# Designing a helical minibinder for a PTS sugar transporter subunit IIA

The starting design is a 76-residue minibinder that rests its first and third helices, plus the loop after helix 1, against PTS sugar transporter subunit IIA from an uncultured Oscillibacter sp.

Target sequence: MTELFVLEGKAADWKEALALTAGKLLEEGCVCEDFYDCCVKREQEYPTGLTESCPVAIPHTSSDHVKRQSICALRLEEPVAFRQIDDDEAEMQARFVLNLALLNDHEHIDIMMNLIHFLKDRKTVEEMEQADLDGLSELLRKNILLQ

Starting binder: SRRAIRRLYKFIKQNVEVFLAGFPKVVNEFFAELDAAYDRYMELDDADKFTEVSLQLLQKYKDKVIEVKKEQEAAQ

The two are predicted to dock like this:
């Protein structure tokens, strides 16, 4: 069972955005104390920003730093620059940060396949931006966690 | 586009490397098939087909991970 937490907030840069999401996961007992630092280090080596038309970054780190499988989704009130996954010299303006705290198990393969399906549809981003937080939580549960 | 293929390839490979680290034989087999598909569809510039094949490979290797888990649990 994957726990989902949904936040809305402001961040000056991607490290502050990760502090919000990793801080929530730590507060809930889902991750180890070093999870934030490990996510930051990994993002520097392997950026996770997708595209301008899919303004999502998906920061994560190894399962060694995860206690319970969880995702913290942050909707950013102002876009924050992340580097792009396919070209780390390019940036994109993230509106959403999906901080993954996943265990070594076949269940994360379902989450990956669901993310691939969910984020292909450009209307998905419009729905995510327009929903209230309860609606955003329902969209993410339905499309990422239940398939 | 070739950029869409590269993004999906990197997304899958980076996540599988991290989240399936406990299943190294399965990961090696998966990467061999994924790399072959990547080379083929980068040459053809067919992102839709690469996406379809990648999802099929993910499903195939999910089933293999489940099988290996059952074998490991039975051996305890």
């Amino acid at each position: 069972m994957t726990e989902l937490f949904v936040l809305e907030g402001k961040a000056a840069d991607w490290k502050e955005a990760l502090a919000l999401t990793a801080g929530k996961l730590l507060e809930e007992g889902c991750v180890c104390e070093d999870f934030y630092d490990c996510c930051v280090k990994r993002e520097q080596e392997y950026p996770t920003g997708l595209t301008e038309s899919c303004p999502v970054a998906i920061p994560h780190t190894s399962s060694d730093h995860v206690k319970r499988q969880s995702i913290c989704a942050l909707r950013l009130e102002e876009p924050v620059a992340f580097r792009q996954i396919d070209d780390d010299e390019a940036e994109m303006q993230a509106r959403f940060v999906l901080n993954l705290a996943l265990l070594n198990d076949h269940e994360h393969i379902d989450i990956m396949m669901n993310l691939i399906h969910f984020l292909k549809d450009r209307k998905t981003v419009e729905e995510m931006e327009q929903a209230d937080l309860d609606g955003l939580s329902e969209l993410l549960r339905k499309n990422i966690l239940l398939q | 586009s070739r950029r869409a293929i590269r993004r999906l390839y990197k997304f899958i490979k980076q996540n599988v490397e991290v989240f399936l680290a406990g299943f190294p034989k399965v990961v090696n087999e998966f990467f061999a098939e994924l790399d072959a598909a990547y080379d083929r569809y980068m040459e053809l510039d067919d992102a839709d087909k690469f996406t379809e094949v990648s999802l099929q490979l993910l499903q195939k290797y999910k089933d293999k991970v489940i099988e290996v888990k059952k074998e490991q649990e039975a051996a305890q």

Helix 1 runs from the target's Asp86 across a hydrophobic patch around Met112 and Ile116. The loop lies by the target's Asn104 and His108, and helix 3 follows the target helix from His106 to His117. All structures and binding changes here are computational predictions, with nothing measured. Mutations always refer to the binder.

## The two helices and the connecting loop

The first variant combines R3P, F11Y and L55R. Arg3 bonds to the target's Gln84 and Asp86, Phe11 sits against its Ile58, Met112, Leu115 and Ile116, and Leu55 covers Met113, Ile116 and His117. Predicted affinity is far lower, and no reliable bound arrangement emerges. Proline gives up a salt bridge, while the other mutations bring a hydroxyl and a charge to greasy surfaces, so any of them could be responsible.

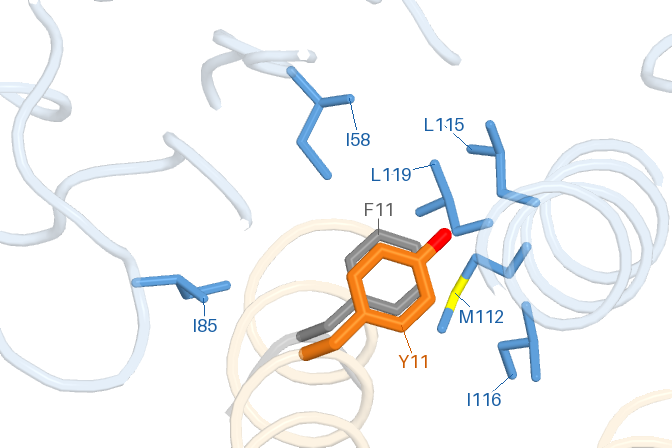
F11Y near the target's Ile58, Met112, Leu115 and Ile116, with the old side chain gray, the new one orange and target residues blue. Only one of the repeated predictions is pictured each time, with dashes for its possible hydrogen bonds; the discussion ignores those that don't recur across predictions.

L20N replaces a loop leucine that touches the target's His108 and Ile109 and hydrogen-bonds to Asn104 through its backbone. The modelled interaction gets stronger, making this the running best. Asn20 has no lasting contact here, and backbone bonds from binder residues 19 and 21 also disappear. Meanwhile, the binder's Thr51 and Tyr61 reach the target's Lys120 and Ile109, respectively. The binder may settle differently, but the contacts do not clearly explain the gain.

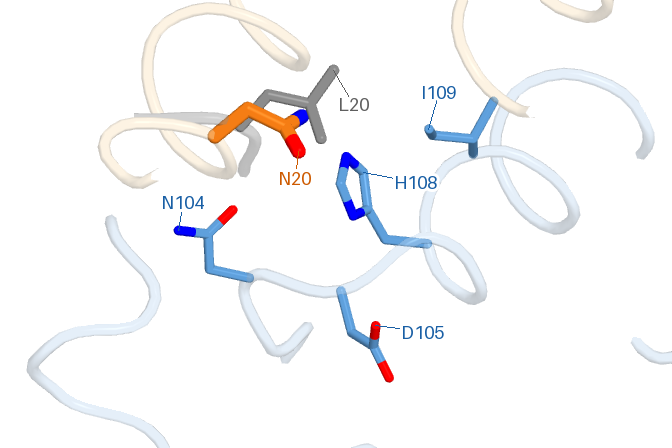
L20N beside the target's Asn104, Asp105, His108 and Ile109.

Next come L8F, N20L and F23I together. Leu8 rests on the target's Ile116, Asn20 has no stable partner, and Phe23 only grazes the target's Asn104. The combination is predicted to weaken binding sharply. Phe8 reaches Ile116 and Lys120, Leu20 recovers its backbone bond, and Ile23 makes no consistent contact. The binder's Tyr61 contact and Lys69 salt bridge vanish. Undoing L20N plausibly accounts for part of the loss.

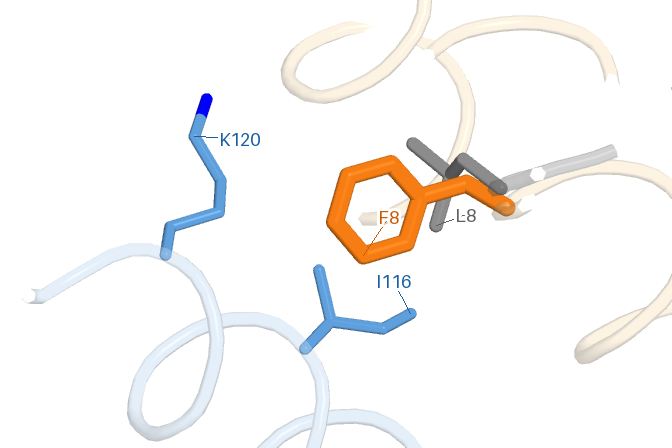
L8F beside the target's Ile116 and Lys120.

L8F alone changes just the leucine lying on the target's Ile116. Predicted affinity is lower, though by less than with the triple mutation. The ring again touches both Ile116 and Lys120, so extra contact is no guarantee of a better fit. It may be too bulky for this spot.

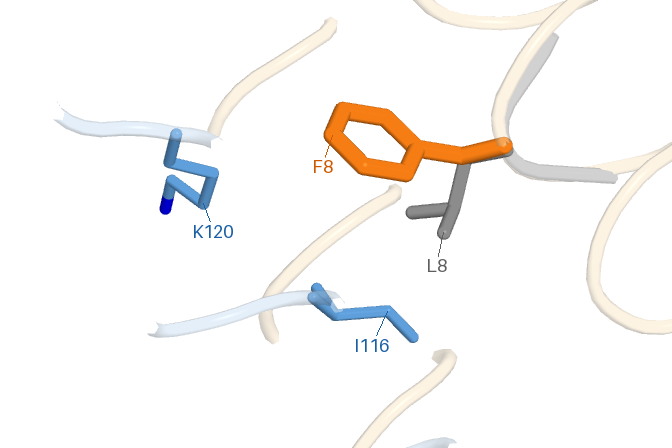
L8F as a single mutation, with the target's Ile116 and Lys120.

F11V shrinks the side chain contacting the target's Ile58, Leu115 and Ile116. The modelled interaction gets weaker. Val11 touches only the target's Ile85, and new contacts from the binder's Val18 and Leu58 do not compensate. Valine is probably too short to span the hydrophobic patch.

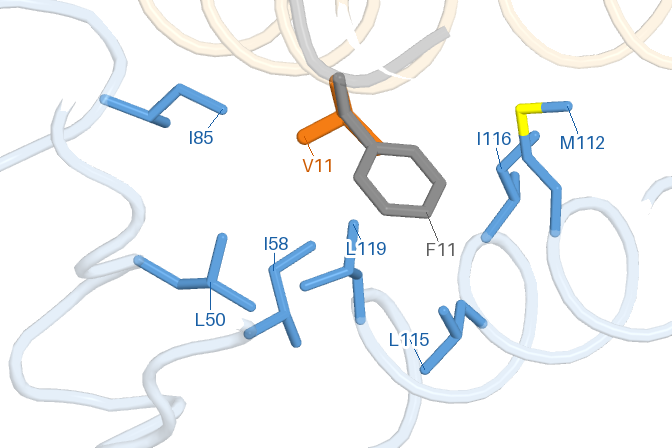
F11V among the target's Ile58, Ile85, Leu115 and Ile116.

K10S, Q14I and V18F all fall in helix 1. Lys10 leans on the target's Ile85, Gln14 touches Tyr46 and bonds to Arg42 through its backbone, and Val18 meets Ser62. Together they are predicted to weaken binding. Ser10 hydrogen-bonds to the target's Asp86, Ile14 keeps only Tyr46, and Phe18 spreads over Arg42, Thr61 and Ser62. The binder's Arg3 and Arg7 both lose their salt bridges to Asp86, which may outweigh the added contacts.

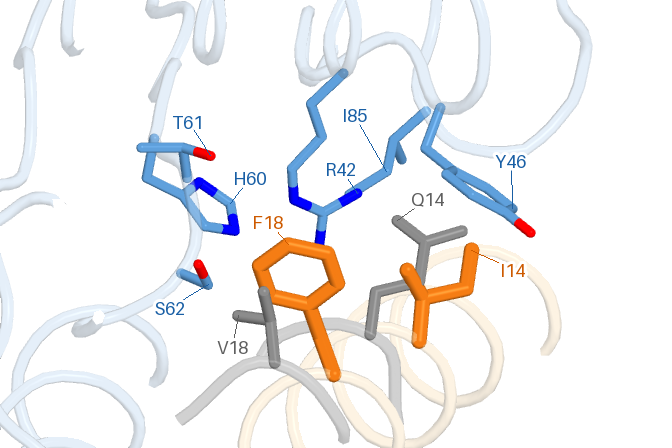
V18F and Q14I near the target's Arg42, Tyr46, Thr61 and Ser62.

V16I, L55V and L58Y alter the hydrophobic face. Val16 touches the target's Met112, Leu55 its Met113, Ile116 and His117, and Leu58 its Ile109 and Met113. Predicted affinity is much lower, with no trustworthy placement of the binder. Shortening one leucine while enlarging its neighbor could spoil the fit around Met113, although no mutation is tested separately.

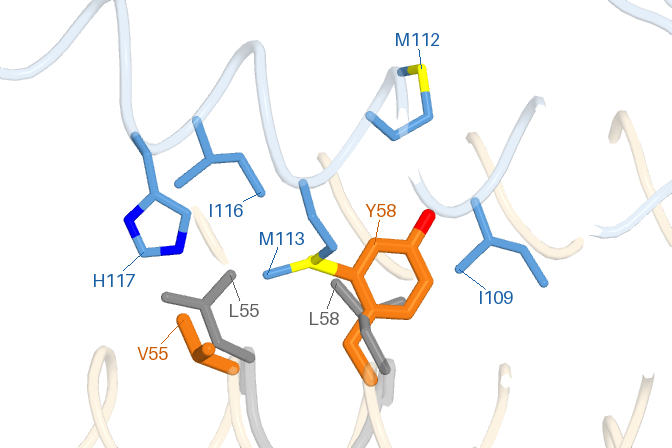
L58Y and L55V facing the target's Ile109, Met113, Ile116 and His117.

## The loop and the end of helix 3

F19Y adds a hydroxyl to the ring lying against the target's Leu102 and His108. Predicted affinity is essentially unchanged, so Phe19 stays. Tyrosine keeps both contacts and adds Ser63, suggesting room for the hydroxyl but little benefit from it.

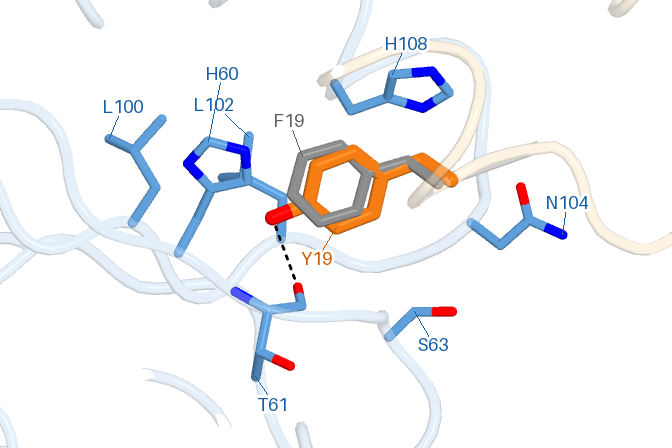
F19Y near the target's Ser63, Leu102 and His108.

F23S and K69E are paired next. Phe23 brushes the target's Asn104, and Lys69 forms a salt bridge with its Asp105. The pair is predicted to strengthen binding and joins L20N in the running best. Glu69 lies against the target's His106, hydrogen-bonding to both its side chain and backbone. Ser23 has no steady partner, but the binder's Ala21 now meets Asn104 and Asp105. A carboxylate may suit the start of this target helix, where backbone NH groups are exposed, though removing Phe23 could also help.

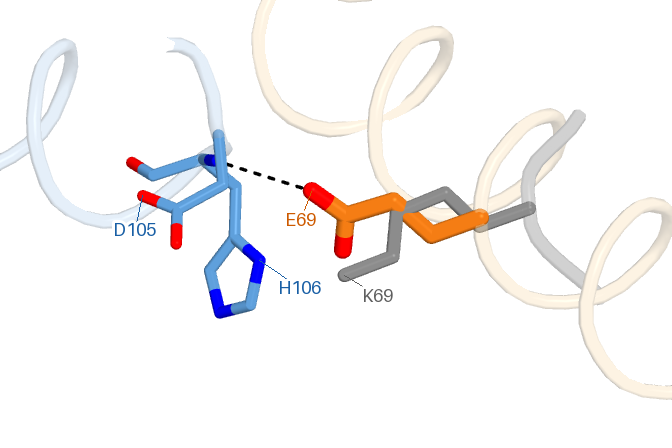
K69E beside the target's Asp105 and His106.

A32G and E33D change helix 2 residues that make no regular target contact, while the accompanying Y61L replaces a tyrosine touching the target's Ile109. The modelled interaction holds about level, and none is kept. Leu61 still meets Ile109, so a ring seems unnecessary there. New contacts from the binder's Gln14 may offset those lost by Ala21 and Lys62.

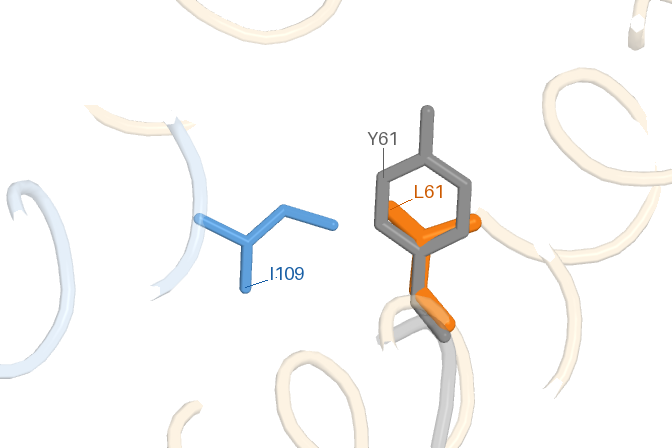
Y61L next to the target's Ile109.

## Helix 1 and its neighbors

R7K is combined with F19Y. Arg7 contacts the target's Thr51 and Ile85 and forms a salt bridge with Asp86, while Phe19 now touches just His108. Predicted affinity barely moves, leaving the running best in place. Lys7 preserves the salt bridge and adds hydrogen bonds to the target's Gln84 and Leu50 backbone. Tyr19 bonds to the backbones of Thr61 and Leu102. Such bonds may merely replace ones these groups would make with water.

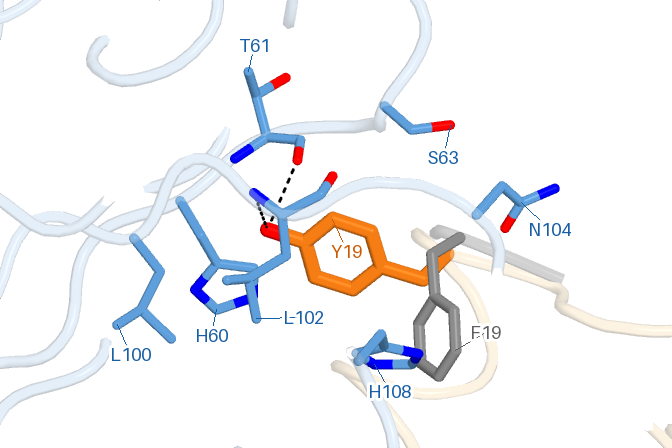
F19Y near the target's Thr61, Ser63, Leu102, Asn104 and His108.

Another variant carries Q14S, V18M and V65D. Gln14 contacts the target's Arg42 and Tyr46, Val18 its Arg42 and Ser62, and Val65 its His106 and Ile109. The modelled interaction gets weaker. Ser14 adds a bond to Arg42 but leaves Tyr46, and Met18 extends to His60 and Thr61. Asp65 bonds to His106 but leaves Ile109, while the binder's Glu69 loses its bond to the His106 backbone. The neighboring acids may compete, though the cause is not isolated.

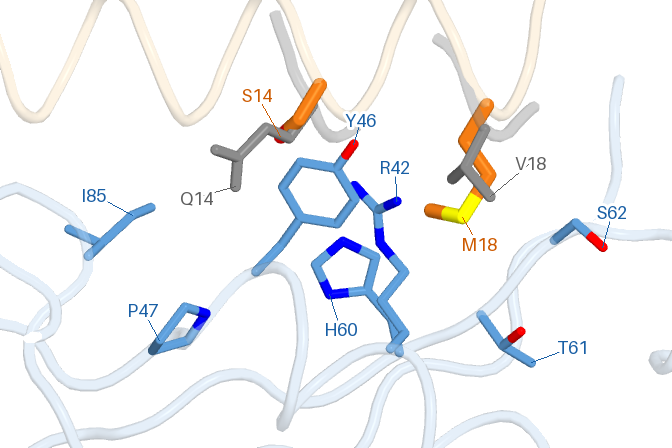
V18M and Q14S near the target's Arg42, Tyr46, His60, Thr61 and Ser62.

N15L swaps out a polar residue resting on the target's Met112. There is no clear change in predicted affinity, and Asn15 remains. Leucine keeps Met112 and adds His60, while the binder's Gln14 reaches Ile85. The site apparently accepts a hydrophobic side chain without rewarding that change alone.

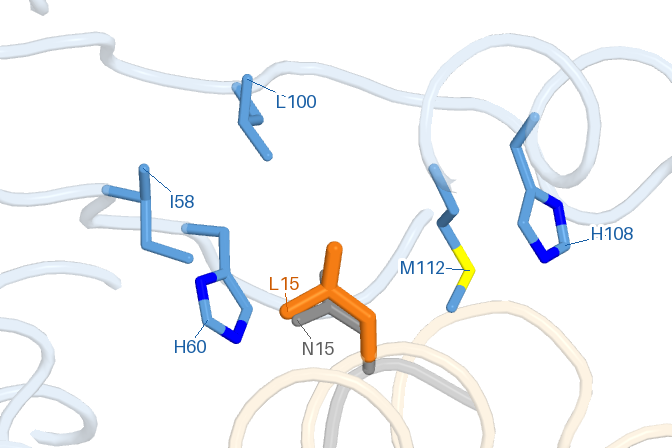
N15L among the target's His60, Leu100, His108 and Met112.

R7Q removes the charge from the arginine that meets the target's Thr51, Ile85 and Asp86. Predicted affinity stays about the same, so the mutation is not carried forward. Gln7 hydrogen-bonds to Thr51, Asp86 and the backbones of Thr51 and Glu52. The binder's Arg6 picks up a salt bridge to Asp86, probably covering for the lost one.

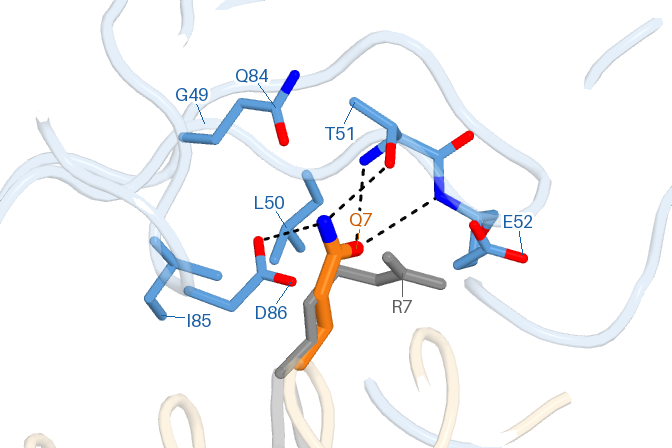
R7Q near the target's Leu50, Thr51, Glu52, Ile85 and Asp86.

F11I replaces the ring that currently lies on the target's Leu115 and Ile116. This is predicted to weaken binding. Ile11 meets Leu50 and Ile85 instead, and the binder's Val16 loses the target's Met112. As with valine, a branched aliphatic side chain seems to lack phenylalanine's reach.

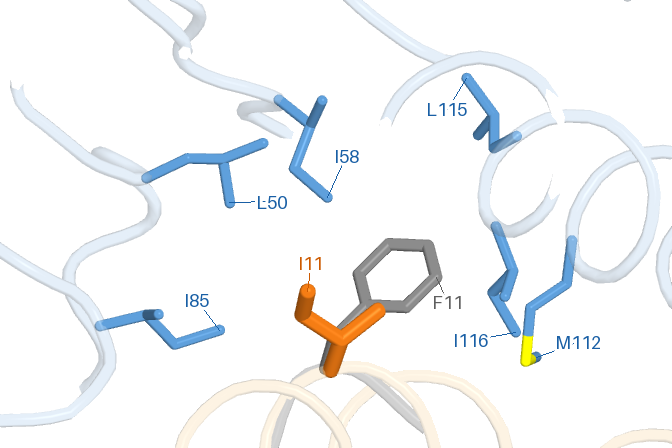
F11I among the target's Leu50, Ile85, Leu115 and Ile116.

N15L, A21P and Y61L are tried together. Asn15 touches the target's Met112, Ala21 its Asn104 and Asp105, and Tyr61 its Ile109. Predicted affinity is higher, and all three are kept. Leu15 nestles against His60, Leu100 and Met112, with a backbone bond to His108. Leu61 retains Ile109, Pro21 only skims Asn104, and the binder's Gln14 gains the target's Pro47 backbone, His60 and Ile85. Proline might stiffen the loop and help seat helix 1. However, A21P is never tested alone, and the leucines, which showed no benefit earlier, may contribute in this setting.

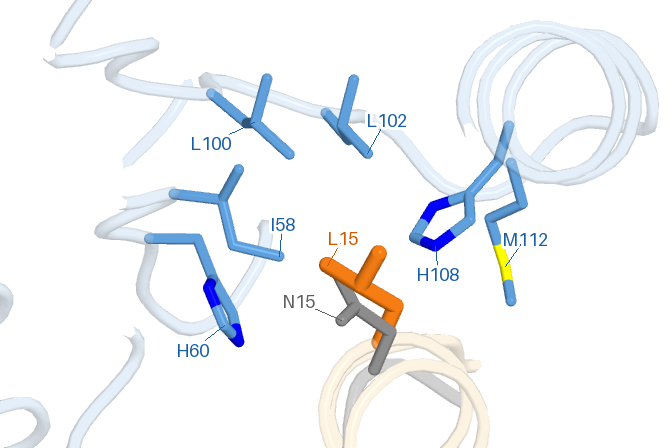
N15L surrounded by the target's His60, Leu100, His108 and Met112.

## The whole interface

The best design carries N15L, L20N, A21P, F23S, Y61L and K69E. Its predicted affinity is far higher than the starting design's, and its interface is modelled with confidence.

Final binder: SRRAIRRLYKFIKQLVEVFNPGSPKVVNEFFAELDAAYDRYMELDDADKFTEVSLQLLQKLKDKVIEVEKEQEAAQ

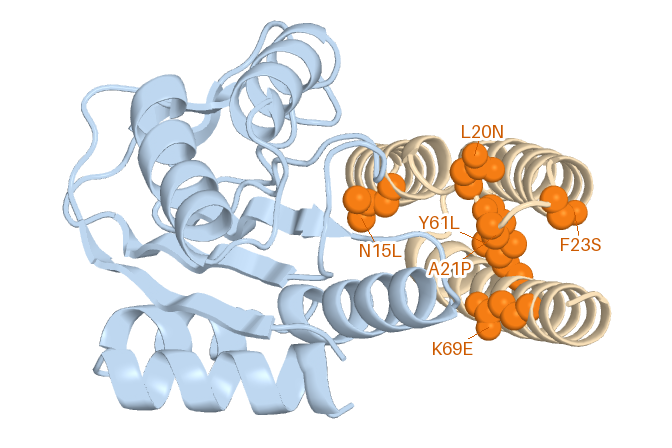
The final complex, with the target pale blue, the binder pale orange and side chains changed from the start as orange spheres.

The predictions favor a closely fitted hydrophobic center. The binder's Phe11 covers the target's Ile58, Leu115 and Ile116, and leucines at 8, 55 and 58 lie along its Ile109, Met113 and Ile116. Leucines at 15 and 61 suit the best combination, and position 19 accepts phenylalanine or tyrosine.

Around that center, the predictions favor polar partners: basic residues near the target's Asp86, Gln14 beside its Tyr46, and Lys62 against its Asp110. Position 7 tolerates lysine or glutamine. Asparagine is preferred over leucine at 20, and Glu69 facing the target's His106 does well alongside Ser23.

The clearest changes to avoid are valine or isoleucine at 11 and phenylalanine at 8. Combinations that disturb Leu55 or give up the salt bridges to the target's Asp86 also fare poorly, and extra contacts alone do not reliably raise predicted affinity.